Biochemist: The target is the bacterial trifunctional nucleotide phosphoesterase protein YfkN, with this sequence: MKYGRVIITLISILFSLTLYSQDLVILHTNDTHSNIEPVASGKNKGLGGFQRRANYIQSVRDSVKNILLLDAGDYNQGTPYFTLFKGEAEVMLYNAMGYDAVCLGNHEFDNGEKQLAERLAKAKYPTVCSNYDFSGSPLKDIIKPYVIIEKGGKRIGILGLLLNLNGYVSESARSGVKYLDVLKSANKTARFLKNKKDCDIVIALTHLGYEHEEGSLSPSDTDLASNSTNIDIIVGGHTHTFLKSPVVVKNRAGKGVLVTQMGTAGVFVGRIDLYF

The starting minibinder is: MRIRQRPFPLNEKDYPDTPKNRKKRRKRREKWIKLFLKFQKEKMKKDGKKYKEEYQEVINKREKRLEEVKKE

In silico complex, binder last:
Amino acid sequence: MKYGRVIITLISILFSLTLYSQDLVILHTNDTHSNIEPVASGKNKGLGGFQRRANYIQSVRDSVKNILLLDAGDYNQGTPYFTLFKGEAEVMLYNAMGYDAVCLGNHEFDNGEKQLAERLAKAKYPTVCSNYDFSGSPLKDIIKPYVIIEKGGKRIGILGLLLNLNGYVSESARSGVKYLDVLKSANKTARFLKNKKDCDIVIALTHLGYEHEEGSLSPSDTDLASNSTNIDIIVGGHTHTFLKSPVVVKNRAGKGVLVTQMGTAGVFVGRIDLYF
Amino acid sequence: MRIRQRPFPLNEKDYPDTPKNRKKRRKRREKWIKLFLKFQKEKMKKDGKKYKEEYQEVINKREKRLEEVKKE
């Protein structure tokens, strides 16, 4: 009888502790394009805005212990706010919303590498990019190839991938950075995160596009997923694709890779609930 | 590991519309307006003459919005 009461008490304490740490919620955005106010024109007119986004994020933080908030690039350029504040307003707001990691989009480079480095120096969040050599750029000490974040008792590896900037930004805006093969860089970094850093989850934050025409020389998110071995989730951007339902692509090991993208202009927040 | 994806549209409500949640939304909205006003005023001081009228117009719009939110 004495041992039975002690065992029941210990089981109750342990059960309470496990209930406390079960969920991780990933919130994600892409291609928000300086839409600080609700969208001013077009089919999305009156939708989004940083206040609605911030309020939703906070409501999730109020009800969920473990949040990971990610952005897949191109959060700059698209409204007079970028013209006036040159991306500093977006950095200030992302700091205040508590973004955990972002990747680069092509529009981050629109005012050149030096200006980008100066505003990202004010960021409280890391910017990841695994497939560029930044050694010749003022970005070399700002951009990380990956980060590892511990949430919900899990080690989460986050890598970044950026399309070839040639054809998207002026040569002077990209002269100090060198494009590296997307698939080789992604697989090398994901393998390292999985096998050497013991990450439980590997996320690719990408600015590649969801899907490209057959024969394209530029990898898409679906190309990345199918040619990978150690990536679990792809959070993408660039093509402004809205994926209402999850897309699962089998990789080289026959494992499913989740691919998602949330359109443009910050009219949606993507939400991925993970259960352990 | 189980995964559930559920995009959230930012068109009307961030969460259920209750009196308690309406108060929270007003308080958060006021906080965000004040934060952005502080940023705009600091930028206006730093940038001096350049974009002076644009800065003042955006500041005036935000101050008007703050007064409206306080009355909600």

Structural biologist: All the structures and binding effects here are computational predictions, with no experimental measurements behind them.

Biochemist: If you tried I3H, F36W and F39L in the binder, what would you anticipate?

Structural biologist: A large predicted decline, with no reliable pose. The parent's strand residue I3 touches target L274. On its first helix, F36 nestles among target I36, Y81, A89, M92 and L93, while F39 covers target F85, E88, A89 and M92. Tryptophan may crowd one site or leucine underfill the other, but the effects can't be separated. The parent stays.

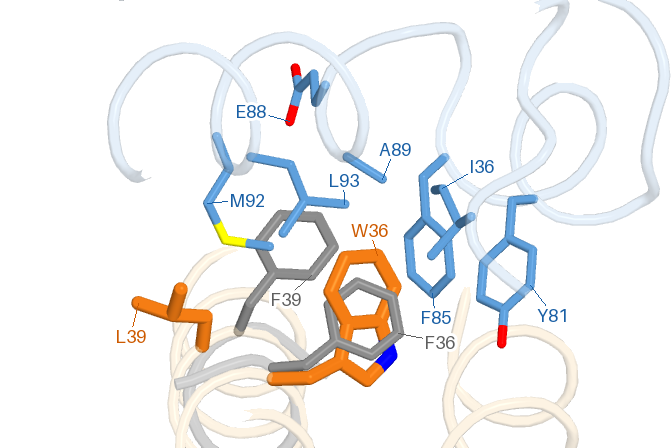
Binder F36W and F39L near target Y81, F85 and M92, with old side chains gray, new ones orange and target residues blue. Throughout, dashed lines are the polar contacts of just the one model drawn; the text follows the consensus of the predictions, so the two can differ.

Biochemist: Does the pair P9L and R62I leave binding unchanged?

Structural biologist: No, predicted binding goes down and the pose becomes uncertain, so neither is kept. Binder P9 rests against target F268. R62, on the binder's second helix, forms a salt bridge with target E37 and a hydrogen bond with target Y81. Isoleucine can make neither, though losing proline's rigidity could also matter.

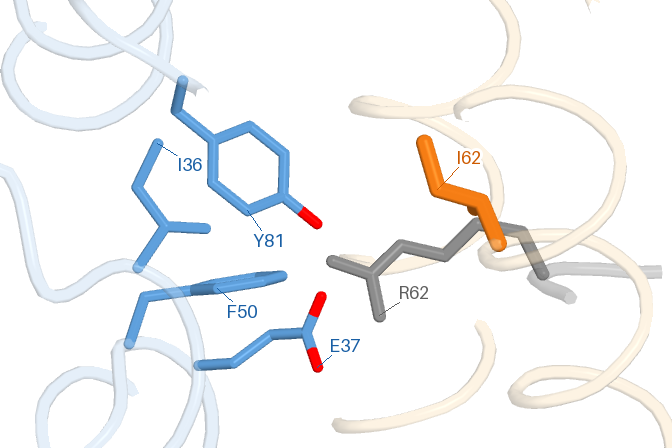
Binder R62I with target I36, E37, F50 and Y81.

Biochemist: Were the binder to carry F39W and V58L, how would it fare?

Structural biologist: Likely better than the parent. W39 offers a broader ring to the same target residues. On the second helix, V58 only grazes target Y81, whereas the longer leucine reaches target Y81, L84 and F85. Either could improve coverage of this greasy surface. This candidate becomes the parent.

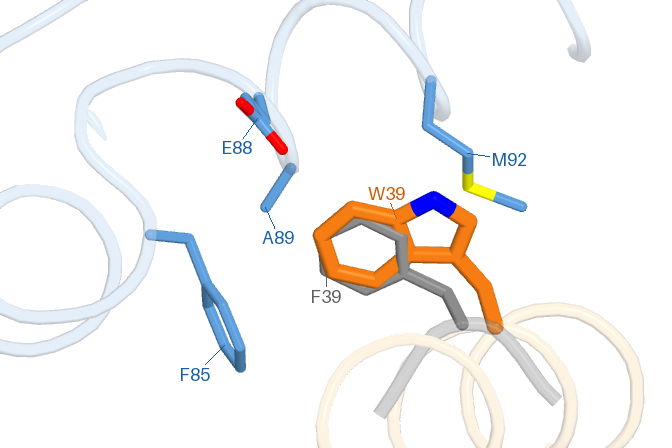
Binder F39W with target F85, E88, A89 and M92.

Biochemist: What would you expect from F8L with E54Q?

Structural biologist: Essentially no predicted change, so the parent stands. Binder L8 still touches target Y56, although the strand's backbone hydrogen bonds to target V269 and Y275 drop out. Binder Q54 meets target L84 as glutamate does, suggesting that its charge matters little.

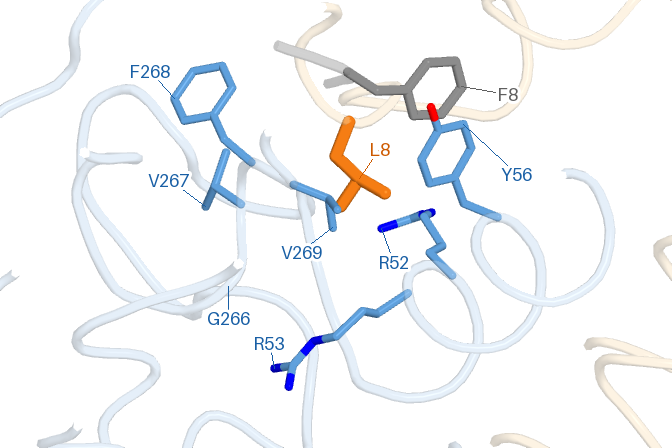
Binder F8L with target Y56, F268 and V269.

Biochemist: Does K13G leave binding unchanged?

Structural biologist: In the prediction, yes. This binder loop position makes no lasting target contact as either residue. Binder L58 loses touch with target F85 at no evident cost. We stay with the parent.

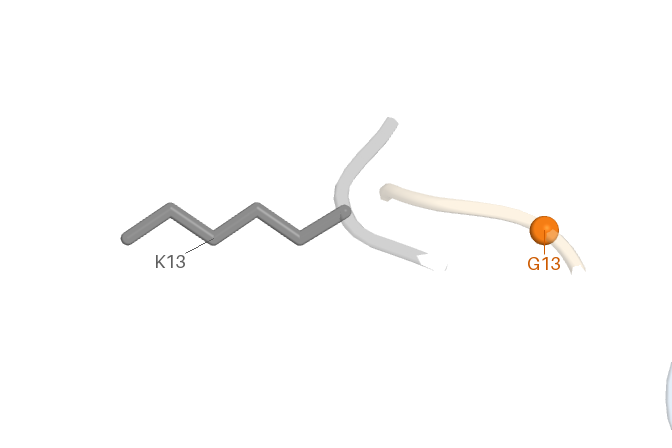
Binder K13G, with the old binder overlaid on the new pose and no target residue close enough to draw.

Biochemist: How would a binder with L35I compare?

Structural biologist: Likely on par with the parent, which remains. On the first helix, L35 leans on target M92, while isoleucine, branching nearer the backbone, only brushes it. A snug fit here seems dispensable.

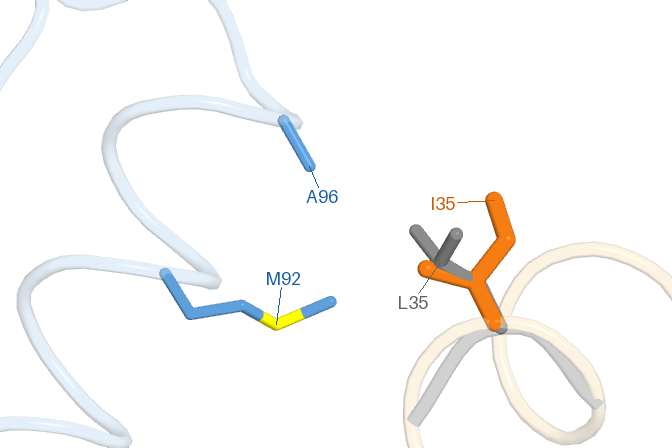
Binder L35I with target M92 and A96.

Biochemist: And if you tried K24R, F36R and R62I?

Structural biologist: I'd expect a steep decline, and no dependable pose emerges. The parent's K24 hardly reaches target D62, but F36 sits in a hydrophobic pocket, where burying arginine's charge should be costly. Binder I62 also forfeits the salt bridge to target E37. Either could contribute, and all the substitutions are dropped.

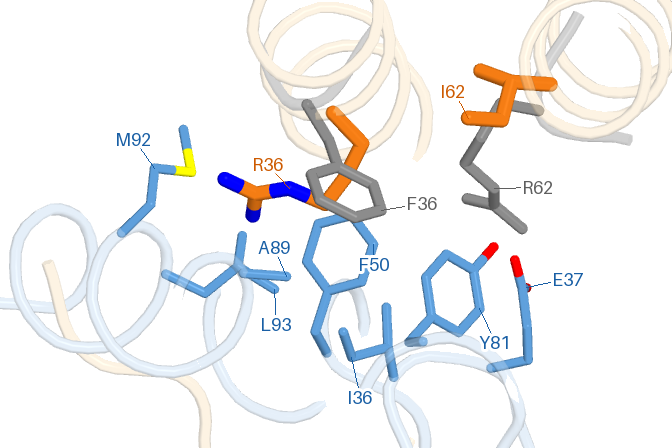
Binder F36R and R62I overlaid on the earlier design's pose, with target E37, F50, Y81 and L93.

Biochemist: Does binding stay level with R4K, Q5F and R25A?

Structural biologist: No, it is predicted to rise. On the binder's strand, Q5 touches target P246 and hydrogen-bonds to target T260. Phenylalanine trades that bond for broad packing across target K244, S245, P246, T260, M262 and I272. Binder K4 keeps its backbone bond to target D273 and adds contact with target Y275, while position 25 skims target N55 either way. The ring is a plausible cause, though it isn't tested alone. This is the new parent.

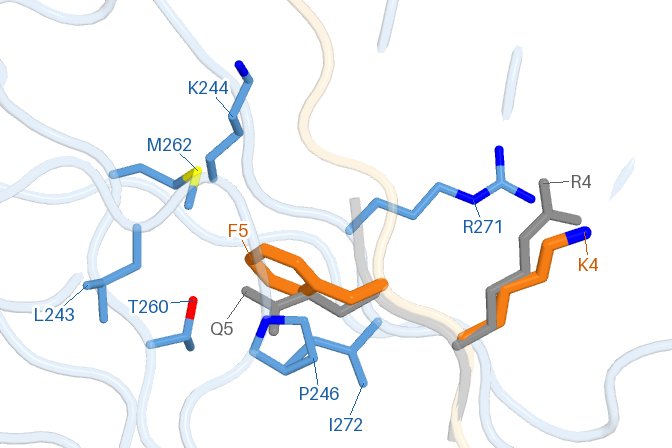
Binder Q5F and R4K with target P246, T260, M262 and I272.

Biochemist: How would the binder fare carrying R6Y, L10E and W39M?

Structural biologist: Likely far worse than the parent, with no trustworthy placement. Binder L10, just past the strand, tucks against target R52, R53, V267 and V269, and its backbone bonds to target G48 and V267. Glutamate might suit the arginines but would put charge against the valines. The candidate also removes binder R6's salt bridge to target D273 and the ring at 39, so the cause is unresolved. The parent holds.

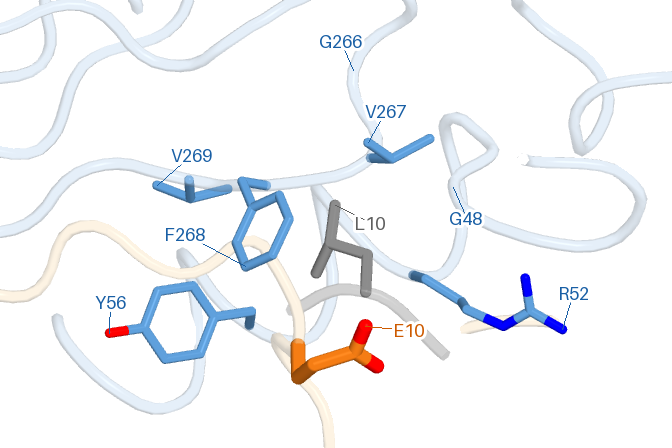
Binder L10E overlaid on the earlier design's pose, with target G48, R52, V267 and V269.

Biochemist: What do you anticipate for K4G with R6K?

Structural biologist: About the same predicted binding, so neither carries forward. Binder G4 loses contact with target Y275. K6 loses the salt bridge to target D273, but also the close approach to target R271's like charge, which may compensate. Both keep their backbone hydrogen bonds, which may matter more than these side chains.

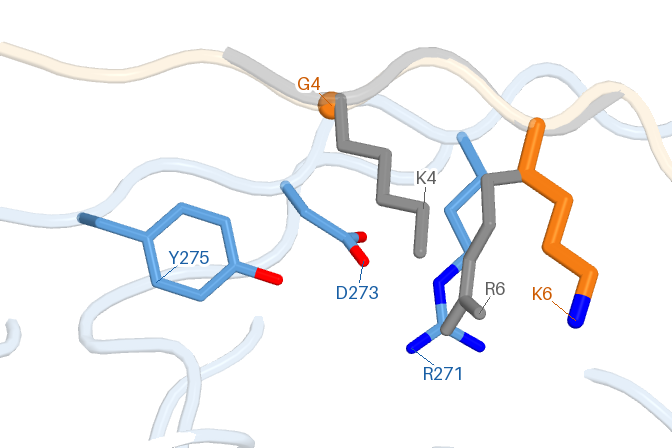
Binder R6K and K4G with target R271, D273 and Y275.

Biochemist: Do R2N and N11T leave binding unchanged?

Structural biologist: Yes, as modelled, and the parent is retained. Binder N2 preserves the packing and backbone pairing with target Y275. In the loop, binder T11 keeps a backbone hydrogen bond to target R52 and adds contact with target L47, without apparent benefit.

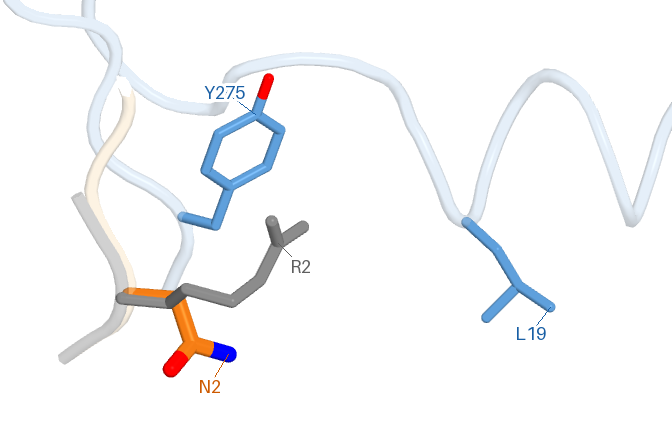
Binder R2N with target L19 and Y275.

Biochemist: Were the binder to carry R2K and K4R, how would it do?

Structural biologist: Likely level with the parent, which stays. Both substitutions conserve charge and strand pairing. Binder K2 still lies against target Y275, while R4 gives up its contact with that ring.

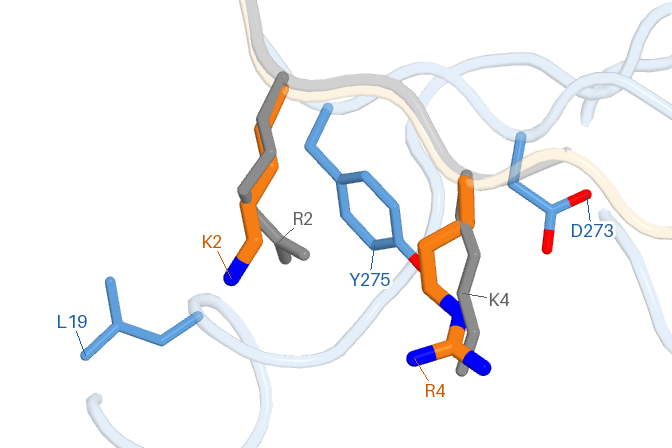
Binder R2K and K4R with target L19, D273 and Y275.

Biochemist: What if you tried R28M, W32R and F36Q?

Structural biologist: A large predicted decline, without a convincing pose. The parent's R28 bonds to target N55 and D62, W32 lies across target F50, Q51, A54, A96 and M97, and F36 fills its pocket. The first helix thus loses a salt bridge and gets polar groups where aromatics meet largely nonpolar surface, which probably spoils the fit. None is kept.

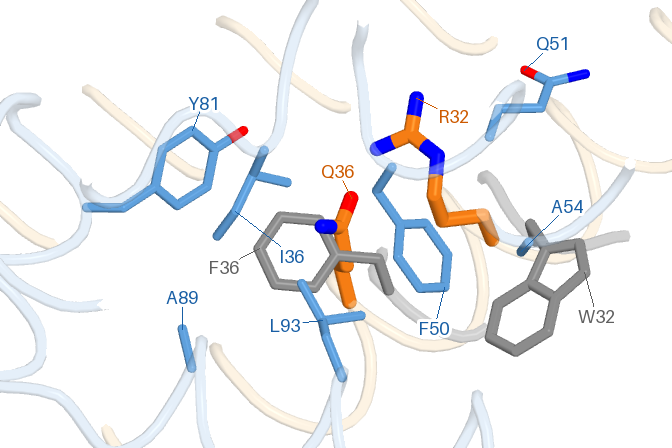
Binder F36Q and W32R with target F50, A54, Y81 and L93.

Biochemist: Does P7A leave binding unchanged?

Structural biologist: No, predicted binding goes up, and this becomes the parent. Alanine touches target F242 and M262 just as proline does, so the local contacts don't explain it. Removing proline may let the strand relax. Elsewhere, binder E12 gains a salt bridge to target R52, while binder F5 and R28 shed some packing.

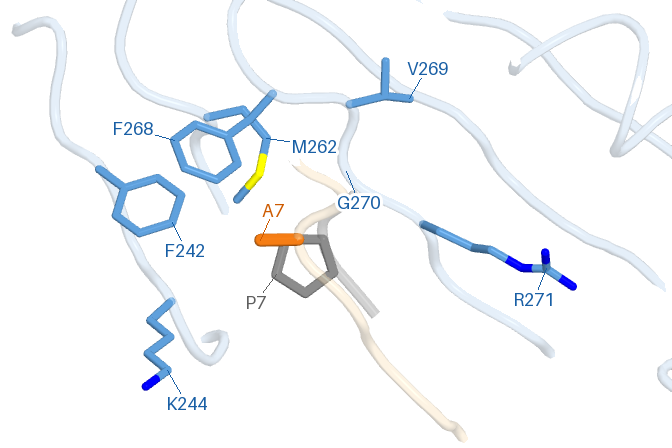
Binder P7A with target F242, M262 and V269.

Biochemist: How would a candidate with Y51N and R65L fare?

Structural biologist: Likely better than the parent, which it replaces. Binder loop position 51 touches target L84 either way. On the second helix, R65 sits near target R52, positive against positive, whereas leucine removes that charge and meets target P38. That could explain the gain, though the substitutions arrive together. Binder R29 also settles against target R52 as the E12 salt bridge disappears.

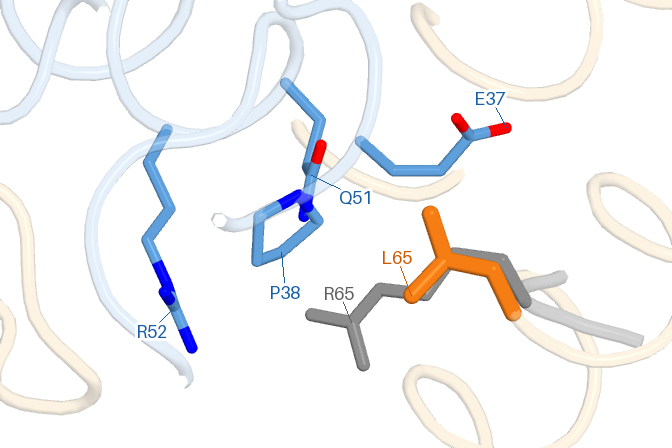
Binder R65L with target E37, P38, Q51 and R52.

Biochemist: What would you anticipate from F8L, K43R and Y55H?

Structural biologist: Essentially no change in the prediction, so the parent continues. Binder L8 touches target Y56 and R271, this time keeping its backbone bond to target V269. Binder R43 preserves the contact with target F85 and the salt bridge to target E88, and H55 covers target L84 and F85 like tyrosine.

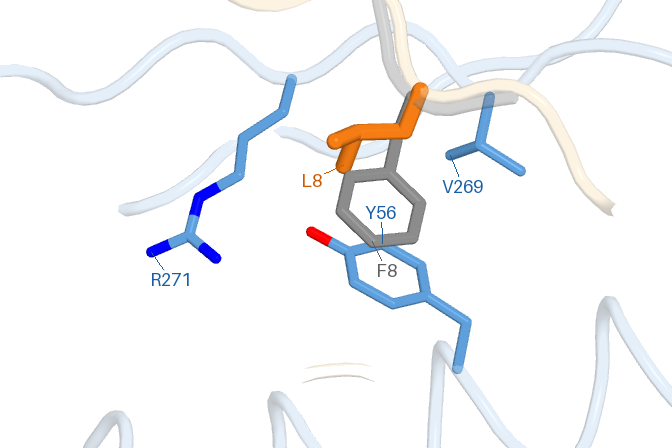
Binder F8L with target Y56, V269 and R271.

Biochemist: Do I3S and F5W leave binding unchanged?

Structural biologist: They are predicted to, and neither is adopted. Binder S3 barely reaches target L274, which isoleucine rests on. W5 extends to target L243 and K244 and hydrogen-bonds to target T260. A loss and a gain may cancel, or both may be neutral.

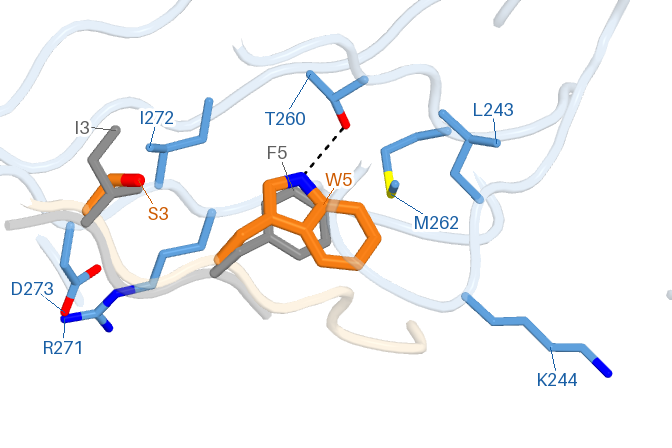
Binder F5W and I3S with target L243, K244, T260 and I272.

Biochemist: Which design is best overall?

Structural biologist: The current parent, carrying R4K, Q5F, P7A, R25A, F39W, Y51N, V58L and R65L. It is predicted to bind far better than the start, with a confidently modelled interface. Its sequence is: MRIKFRAFPLNEKDYPDTPKNRKKARKRREKWIKLFLKWQKEKMKKDGKKNKEEYQELINKREKLLEEVKKE

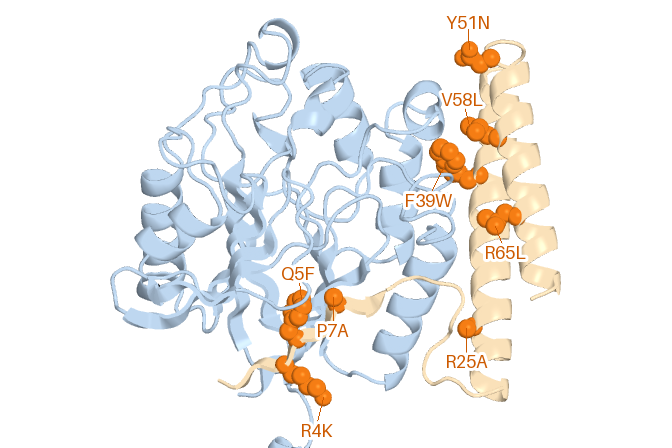
The final complex, with the target pale blue, the binder pale orange and side chains that differ from the start as orange spheres.

Biochemist: So what does this target want from a binder?

Structural biologist: The predictions favor a strand paired through its backbone with target V269, R271, D273 and Y275. Binder positions 2, 4, 6 and 8 tolerate some side-chain variation. The best design has an aromatic at 5, alanine in place of proline at 7, and leucine at 10.

On the binder's first helix, they favor aromatic W32, F36 and W39 over the target's hydrophobic patch, flanked by positive residues at 28 and 43 that pair with target D62 and E88. On the second, they favor leucines at 58 and 65, near target Y81 and P38, and arginine at 62 facing target E37.

They argue against charged or polar residues at binder 10, 32 and 36, against isoleucine at 62, and perhaps against positive charge at 65. Those cautions are inferences from combined substitutions, since only P7A improves predicted binding in isolation.